Side-chain swaps in an antibody Fv directed at an archaeal LpdD-like protein

The site posed a problem of mixed chemistry: an arginine-rich helix, acidic side chains and small nonpolar patches all had to be accommodated by the same antibody loops. The target was an LpdD-like chaperone-like domain-containing protein from a Thorarchaeota archaeon, possibly a single domain of it. All structures and outcomes came from computation, and none from an assay.

Target sequence: MKLEREYRSRKITLEARWIGDDFATTIYGGDAAHIGGVSIATVSESKHRGVPTVSVSTVSVPGHKEFVLSAPLAERICRRTHCTVTLMLGVHFDDATSGDIDAVSSLLEDLVSEMLSKMPTKNG

Starting Fv: VH: QVQLQQWGAGLLKPSETLSLTCAVYGGSKRRQIWSWIRQPPGKGLEWIGEINSKGLTFYNPSLKSRVTISVDTSKNQFSLKLSSVTAADTAVYYCARRLPGLGGFAFVNWGQGTLVTVSS VL: DVVMTQSPLSLPVTPGEPASISCRSSQSLDDKYGDTLLDWYLQKPGQSPQLLIYLASKRFSGVPDRFSGSGSGTDFTLKISRVEAEDVGVYYCMQGEHFPPTFGQGTKVEIK

Folding the sequences together gives this model.
């Protein structure tokens, strides 16, 4: 699966695929695409109540802010699917303002929403 | 098309263990989440629990001490055991399938139902 | 557990006319990502339940477009724009946001 958006005349691309029963997502683009952070999210049973609980672990490349955004997105995908998921996030915009960060964050949420809506059609 | 077929004993005495099996036909073995749901006569539906393809289970807290759900991925089958039954466990039992990507607990396929009666 | 309350519990209908079923939850079914985890099921006489609507408003594959779902938060509605004889049965709402998932008590739709 491949989805695209534009921001400030630059492409932001989401690619996603199944790895067995696990789900791998990469989001990259902007002025310079790269690997900024990788989050892995898993679901487990909570110790006290037996409820589904999502745990997220993140590894970031030093000096990149994308890891702040990769964890909540990976958590969202995992919570909705109960699959083990990875999310690599590598979106960069030169001289990003707080307004740019907010706009990109909303765009990433929209990409994830579209991805989730298309997952059921692959399995019938 | 995906089809679920279920079987098991329909008449039990108090204190016995309910045991039902569900087979999945016409679908992928991967990414399935297998669920059990019951419906007491003349009443609504109650979710019992689920198991995923990796064997991770979640159970309704009201039943958790008595419920075991297991899967045999080689046969594409999953089962329900409910121990120490009483008359309150009399219900039609359904197996059901939900897909990880659909969102929430949407049950997209249901078995034909098995009436289990617990004698008083 | 989240309590799901349906109204009416019994809904006599005339074929060709619209029908509306209400469902109310004791807690919001909106998640923090903007999705609403509410399903609708139909159980026809003598049959297993079948999924009609998921995520409050999305029709499941093969469900006729006369069925529509709406709502968010704690208030939800299933509408049938023109009831057909095959639409009789018991309709259930179900929430999937809070563990464990819970069902409404059902609305029996039958021909007048």
């Amino acid at each position: 699966m491949k989805l695209e958006r534009e921001y400030r005349s630059r492409k932001i691309t989401l690619e996603a695929r199944w790895i067995g029963d696990d789900f791998a997502t990469t989001i990259y683009g902007g002025d310079a695409a790269h690997i900024g952070g990788v989050s892995i999210a898993t679901v487990s049973e909570s110790k006290h109540r037996g409820v589904p609980t999502v745990s997220v672990s993140t590894v970031s490349v030093p000096g990149h802010k994308e890891f702040v955004l990769s964890a909540p997105l990976a958590e969202r995908i995992c919570r909705r699917t109960h699959c083990t998921v990875t999310l690599m996030l590598g979106v960069h915009f030169d001289d990003a303002t707080s307004g740019d960060i907010d706009a990109v964050s909303s765009l990433l949420e929209d990409l994830v929403s579209e991805m989730l809506s298309k997952m059921p059609t692959k399995n019938g | 098309q995906v089809q679920l077929q279920q079987w098991g004993a329909g008449l039990l005495k108090p204190s016995e263990t309910l045991s039902l099996t569900c087979a999945v036909y016409g679908g992928s073995k991967r990414r399935q989440i297998w669920s059990w749901i019951r419906q007491p006569p003349g009443k609504g539906l109650e979710w019992i629990g689920e198991i995923n393809s990796k064997g991770l289970t979640f159970y309704n807290p009201s039943l958790k001490s008595r419920v075991t759900i297991s899967v045999d991925t080689s046969k594409n089958q999953f089962s329900l055991k409910l121990s120490s039954v009483t008359a309150a466990d009399t219900a039609v039992y359904y197996c059901a399938r939900r897909l990880p990507g659909l969102g929430g607990f949407a049950f997209v396929n249901w078995g034909q139902g098995t009436l289990v009666t617990v004698s008083s | 557990d989240v309590v799901m309350t349906q109204s009416p519990l019994s809904l006599p209908v005339t074929p060709g006319e619209p029908a509306s079923i209400s469902c109310r939850s004791s807690q919001s079914l909106d998640d923090k990502y903007g999705d609403t985890l509410l399903d609708w099921y139909l159980q026809k006489p003598g049959q297993s339940p079948q999924l009609l609507i998921y995520l409050a408003s999305k029709r499941f594959s093969g469900v006729p477009d006369r069925f529509s779902g709406s709502g968010s938060g704690t208030d939800f509605t299933l509408k049938i724009s023109r009831v057909e004889a095959e639409d009789v049965g018991v309709y259930y709402c179900m929430q999937g946001e809070h563990f464990p998932p819970t069902f409404g008590q059902g609305t029996k739709v039958e021909i007048k």

Residues were numbered sequentially along each chain, and those without a heavy-chain or light-chain label belong to the target. Each variant was compared with the parent sequence, meaning the best design up to that point.

(1) Lysine in place of heavy-chain Arg98, with asparagine in place of light-chain Tyr33, was predicted to be strongly unfavorable for binding. In the parent sequence, the arginine hydrogen-bonded to His82 and the tyrosine lay against Arg76. The variant could not be placed reliably, and either the altered hydrogen-bond donor or the missing ring may have been responsible.

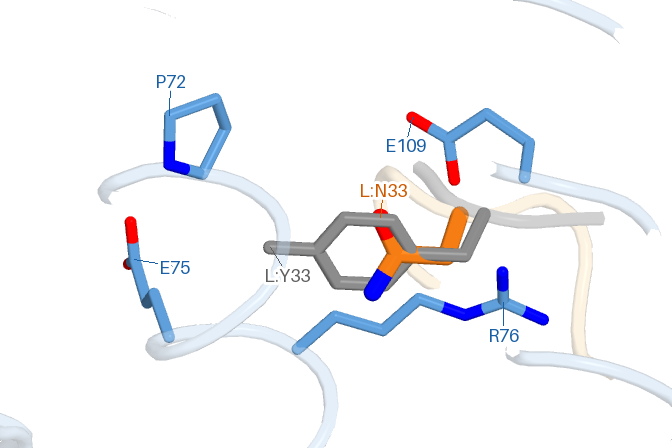
Asparagine in place of light-chain Tyr33 near Glu75 and Arg76, with the old side chain gray, the new one orange and target residues blue. The close-ups each come from a single predicted structure, whose polar contacts are dashed; the text follows the consensus of the predictions, so the two can differ.

(2) Leucine in place of heavy-chain Gly101, with methionine in place of light-chain Tyr33, greatly destabilized the modelled complex. The glycine had only grazed Leu116 and Pro120, and no dependable binding mode remained. Added bulk in CDR-H3 and loss of the flat ring against Arg76 were both plausible causes.

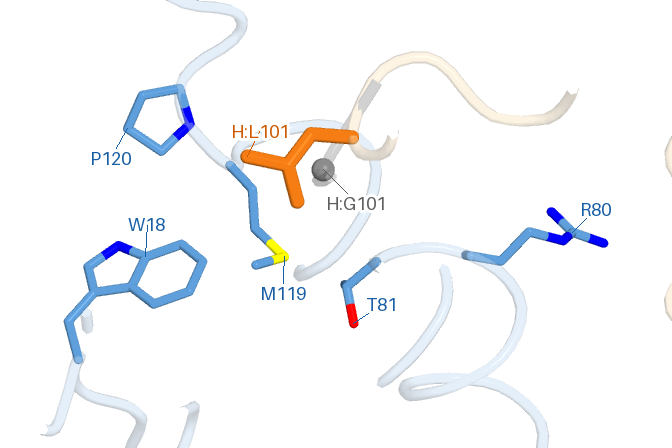
Leucine in place of heavy-chain Gly101, with Trp18, Thr81, Met119 and Pro120.

(3) Introduced alone, leucine in place of heavy-chain Phe58 compromised the predicted affinity. This CDR-H2 ring had rested on Ser44, Glu45, Val51 and Pro52. The variant's placement was uncertain, suggesting that hydrophobicity alone could not substitute for a broad aromatic face.

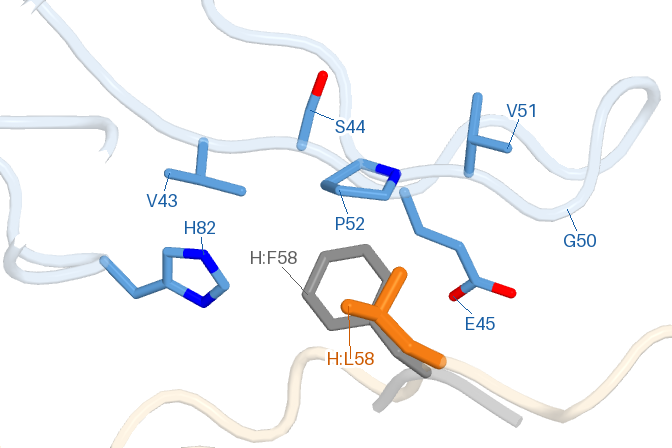
Leucine in place of heavy-chain Phe58, with Ser44, Glu45, Val51 and Pro52.

(4) Arginine in place of light-chain Phe99 had a strongly unfavorable computed effect on binding. The CDR-L3 phenylalanine had covered Val51 and Pro52, and the variant found no convincing orientation. Those nonpolar side chains probably offered little compensation for burying a charge.

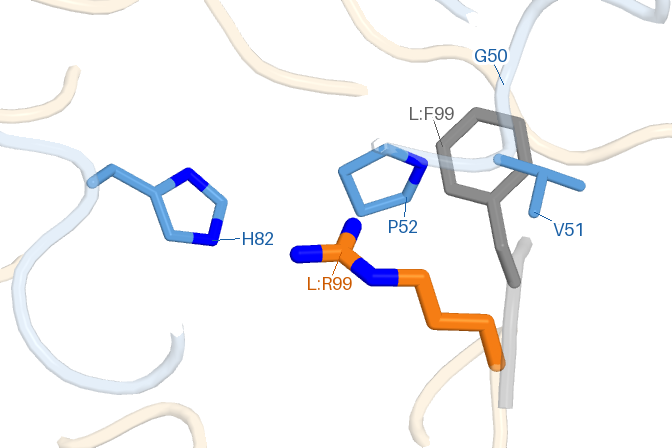
Arginine in place of light-chain Phe99, with Gly50, Val51, Pro52 and His82.

(5) Threonine in place of heavy-chain Phe58 was predicted to destabilize the complex. New contacts could not be assigned with confidence, but a short, partly polar side chain presumably could not span the surface from Ser44 to Pro52.

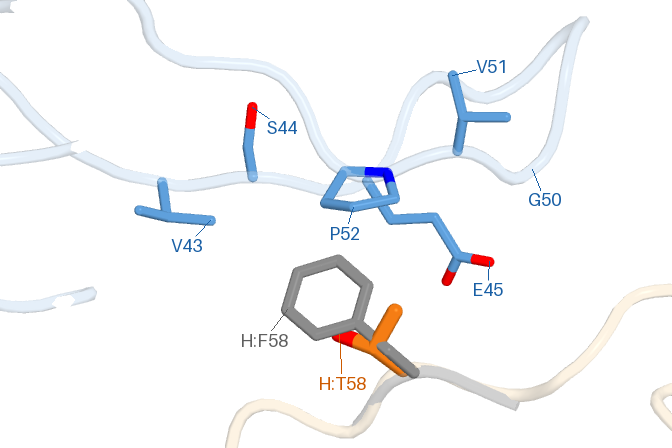
Threonine in place of heavy-chain Phe58, with Val43, Glu45, Val51 and Pro52.

(6) With glutamate in place of heavy-chain Leu56 and lysine in place of light-chain Tyr33, the expected affinity was severely compromised. The original residues had contacted Val43 and Arg76, respectively, and the variant's position was unresolved. Both swaps looked mismatched, one bringing charge toward a valine and the other a cation toward an arginine.

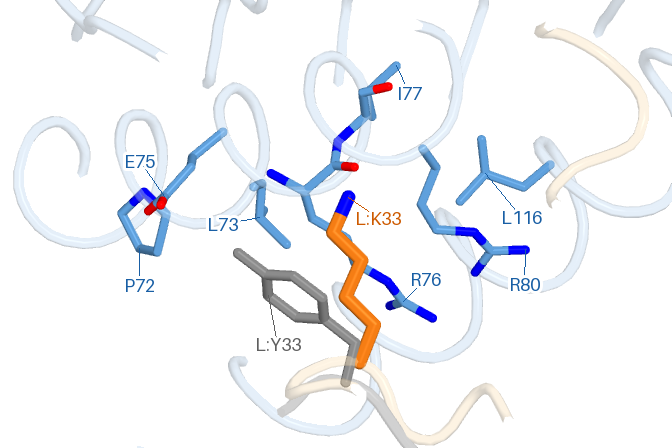
Lysine in place of light-chain Tyr33, overlaid on the parent's pose, with Glu75, Arg76 and Arg80.

(7) Isoleucine in place of heavy-chain Gly101, with leucine in place of light-chain Asp31, was computed to be highly unfavorable for binding. The glycine had lain at the edge of Leu116 and Pro120, while the aspartate had no persistent target contact. No trustworthy arrangement emerged; altered loop shape was a possible cause, attributable to neither swap alone.

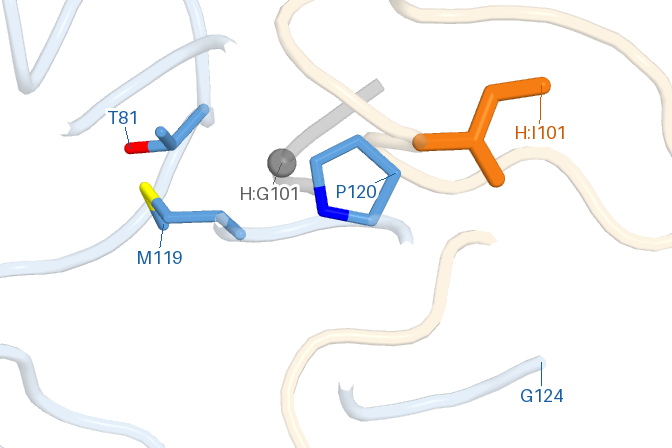
Isoleucine in place of heavy-chain Gly101, overlaid on the parent's pose, with Thr81, Met119 and Pro120.

(8) Tryptophan in place of heavy-chain Phe58 destabilized the predicted complex. The variant's binding mode was uncertain even though an aromatic ring was retained. Together with the leucine and threonine results, this suggested that the surface around Val51 and Pro52 suited the particular size and shape of phenylalanine.

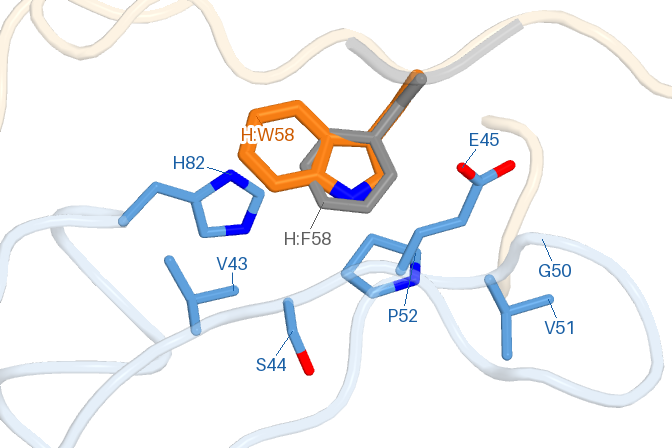
Tryptophan in place of heavy-chain Phe58, with Val43, Glu45, Val51 and Pro52.

(9) Introduced together, glutamines in place of light-chain Asp31 and Tyr33 sharply reduced the predicted affinity. Only the tyrosine had steadily engaged the target, at Arg76, and the variant lacked a reliable placement. Loss of the ring was again a candidate explanation, although an indirect role for the aspartate was not excluded.

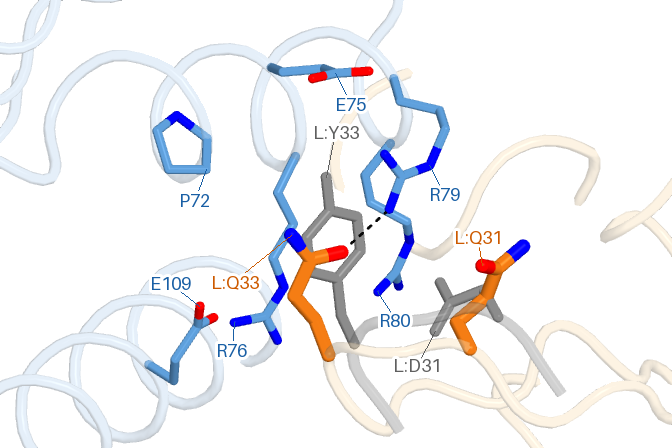
Glutamines in place of light-chain Asp31 and Tyr33, with Glu75, Arg76, Arg79 and Arg80.

(10) Serine, lysine and glutamate in place of heavy-chain Arg30, Pro100 and Gly103, respectively, were predicted to be unfavorable for binding. The arginine had contacted Gly20, the proline had met Thr81, and the glycine had brushed Arg80. With the new interface undefined, the contacts could not show which swap was costly.

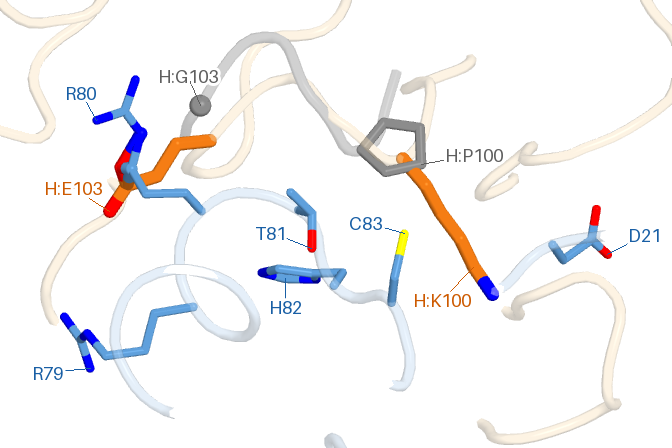
Lysine and glutamate in place of heavy-chain Pro100 and Gly103, with Arg80, Thr81, His82 and Cys83.

(11) Aspartate in place of heavy-chain Phe58, with phenylalanine in place of heavy-chain Gly103, markedly destabilized the computed complex. No credible orientation was obtained. The aspartate replaced a well-packed ring with an acid near Glu45, and the added phenylalanine may have crowded the approach to Arg80.

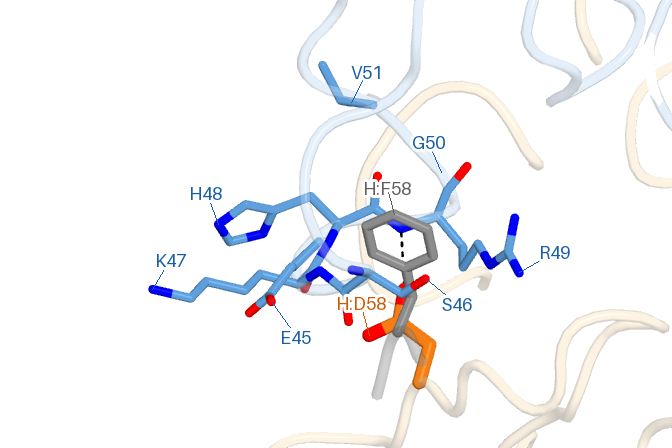
Aspartate in place of heavy-chain Phe58, with Glu45, Arg49, Gly50 and Val51.

(12) With leucine in place of heavy-chain Phe105 and phenylalanine in place of light-chain Tyr33, the predicted affinity was improved. The leucine reached His82, whereas its predecessor had no lasting contact. The light-chain ring, previously against Arg76, now also met Pro72, Glu75 and Arg79, perhaps settling more easily along the helix without its hydroxyl. Light-chain Leu55 gained Arg80, while heavy-chain Leu56, Arg98 and Leu102 lost their respective contacts with Val43, His82 and Pro120. Credit could not be divided between the swaps, and both entered the parent sequence.

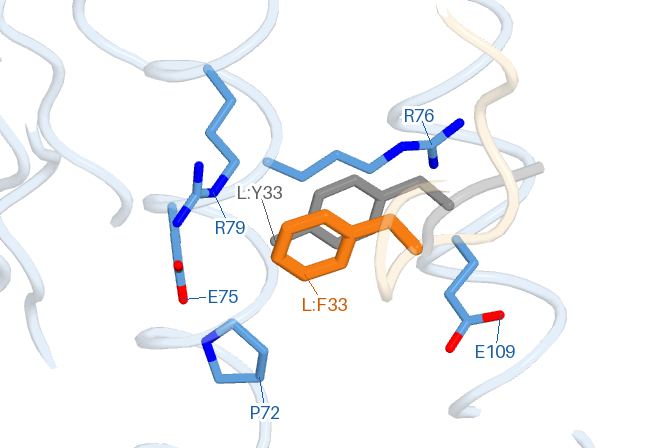
Phenylalanine in place of light-chain Tyr33, with Pro72, Glu75, Arg76 and Arg79.

(13) Tyrosine in place of light-chain Leu37 was computed to be favorable for binding. The leucine had not consistently touched the target, but the tyrosine packed against Arg80. Its longer reach and aromatic face, a good partner for arginine, probably explained the gain. This swap was carried forward.

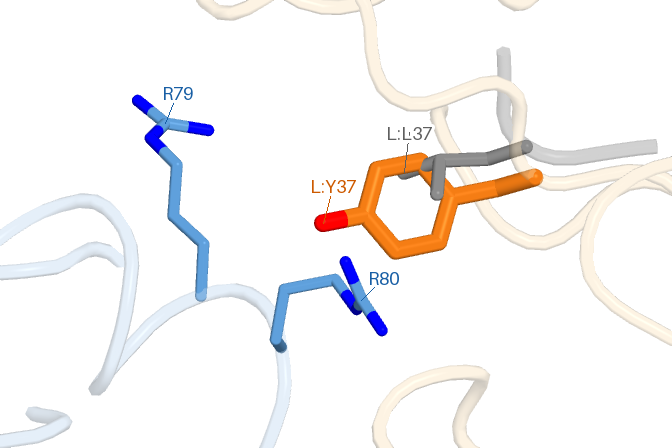
Tyrosine in place of light-chain Leu37, with Arg79 and Arg80.

(14) Lysine in place of heavy-chain Arg31, glutamate in place of heavy-chain Val108 and serine in place of light-chain Phe99 together destabilized the modelled complex. The lysine preserved the packing and backbone hydrogen bond with Asp21 but lost Trp18. The serine kept Val51 but lost Pro52, and heavy-chain position 108 made no steady contact either way. Reduced packing at either patch could have accounted for the decline.

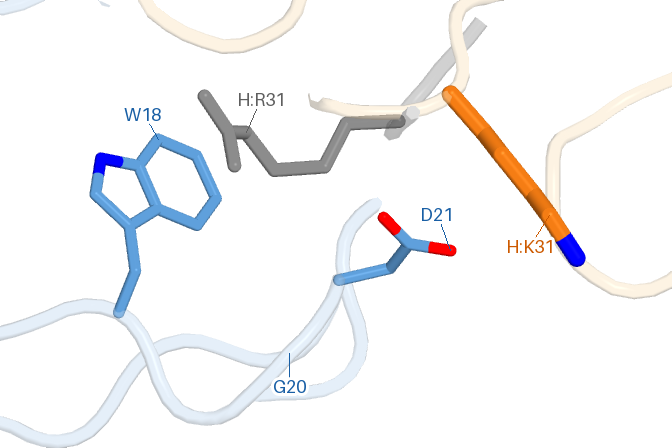
Lysine in place of heavy-chain Arg31, with Trp18, Gly20 and Asp21.

(15) Glutamates in place of heavy-chain Arg30 and Leu99, with lysine in place of heavy-chain Pro100, improved the expected affinity. Heavy-chain Glu30 kept Gly20 but exchanged a salt bridge with Asp21 for a like-charge approach. Heavy-chain Glu99 retained Thr121, and the lysine kept Cys83 while losing Thr81. At Asp21, heavy-chain Arg31 lost its packing, but heavy-chain Ser53 gained packing and a hydrogen bond. Heavy-chain Gly104 also formed a backbone-to-backbone hydrogen bond with Arg80. The swapped side chains did not explain the gain, which may have come from loop adjustment. The same lysine had appeared in the unfavorable variant 10, so it could not be credited alone. All three swaps joined the parent sequence.

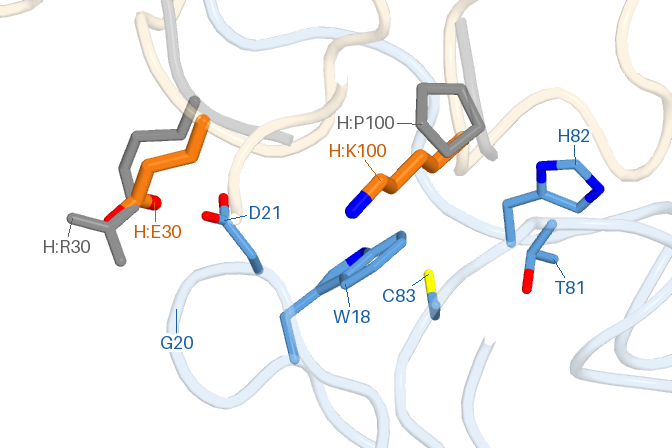
Glutamate and lysine in place of heavy-chain Arg30 and Pro100, with Gly20, Asp21, Thr81 and Cys83.

(16) Glutamate in place of heavy-chain Gly27 was predicted to be essentially neutral for binding. Neither residue made sustained contact with the target, consistent with a peripheral CDR-H1 position. The parent sequence was retained.

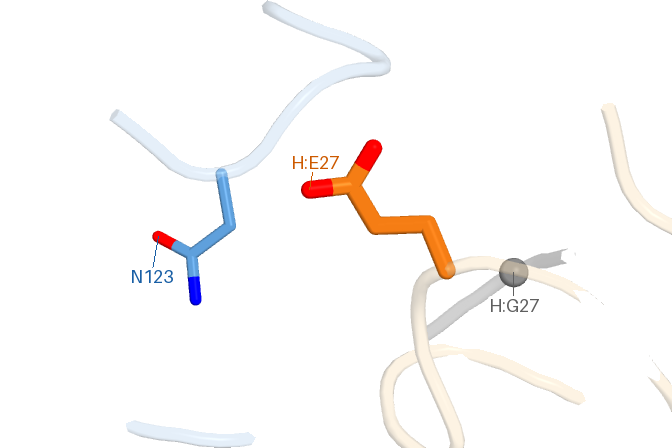
Glutamate in place of heavy-chain Gly27, with Asn123.

(17) Proline in place of heavy-chain Leu102 greatly destabilized the predicted complex. The leucine had only skimmed Leu116 and Thr121, whereas the proline packed on Met119, Pro120 and Thr121 and hydrogen-bonded through its backbone to Arg80. Heavy-chain Glu99 gained Lys122 and Asn123, and heavy-chain Arg31 again packed on Asp21. However, heavy-chain Gly103 lost its backbone hydrogen bond to Arg80, and heavy-chain Ile33 and Ser53 lost packing on His82 and Asp21. Proline may have distorted CDR-H3, although the contacts did not explain so large a loss.

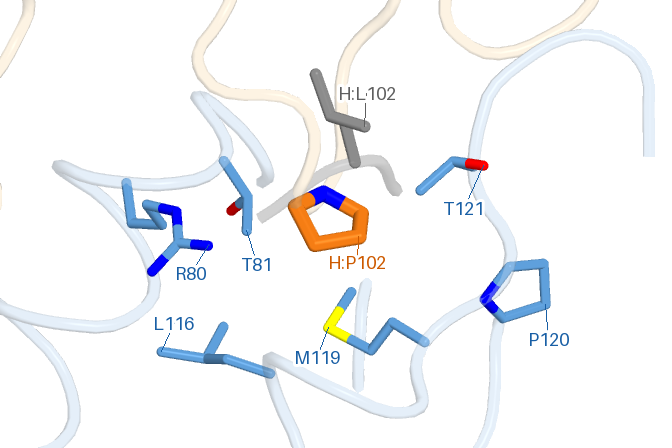
Proline in place of heavy-chain Leu102, with Arg80, Met119, Pro120 and Thr121.

The best design was variant 15, which combined heavy-chain Glu30, Glu99, Lys100 and Leu105 with light-chain Phe33 and Tyr37. It had a confidently modelled interface and was predicted to bind far better than the starting Fv.

Final sequence: VH: QVQLQQWGAGLLKPSETLSLTCAVYGGSKERQIWSWIRQPPGKGLEWIGEINSKGLTFYNPSLKSRVTISVDTSKNQFSLKLSSVTAADTAVYYCARREKGLGGLAFVNWGQGTLVTVSS VL: DVVMTQSPLSLPVTPGEPASISCRSSQSLDDKFGDTYLDWYLQKPGQSPQLLIYLASKRFSGVPDRFSGSGSGTDFTLKISRVEAEDVGVYYCMQGEHFPPTFGQGTKVEIK

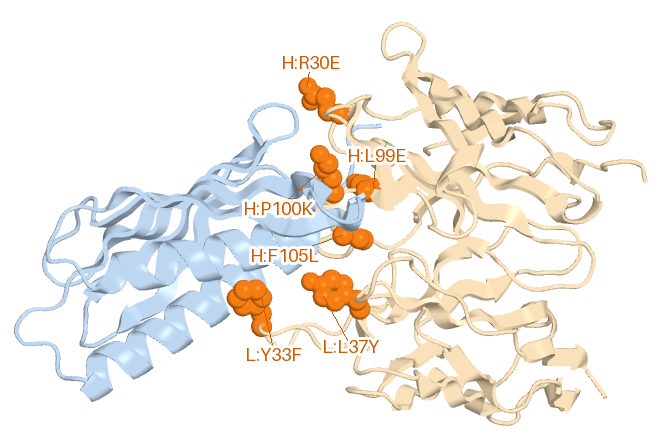
The final complex, with the target pale blue, the binder pale orange and side chains differing from the start shown as orange spheres.

Overall, the predictions favored aromatic rings against the arginine-rich helix, with light-chain Phe33 along Pro72, Glu75, Arg76 and Arg79, and light-chain Tyr37 on Arg80. Complementary charges accompanied them: light-chain Asp35 with Arg76 and Arg80, light-chain Lys32 with Glu75, and heavy-chain Lys54 with Asp22. The Val51 and Pro52 patch favored phenylalanine at both heavy-chain 58 and light-chain 99. The preferred design also held heavy-chain Arg31 on Trp18, heavy-chain Leu105 on His82, and the backbone of heavy-chain Gly103 and Gly104 against Arg80.

The predictions argued against smaller or larger side chains at heavy-chain 58, arginine at light-chain 99 and proline at heavy-chain 102. Nonaromatic residues at light-chain 33 and replacements for heavy-chain Gly101 or Gly103 were also disfavored, although these were only examined alongside other swaps.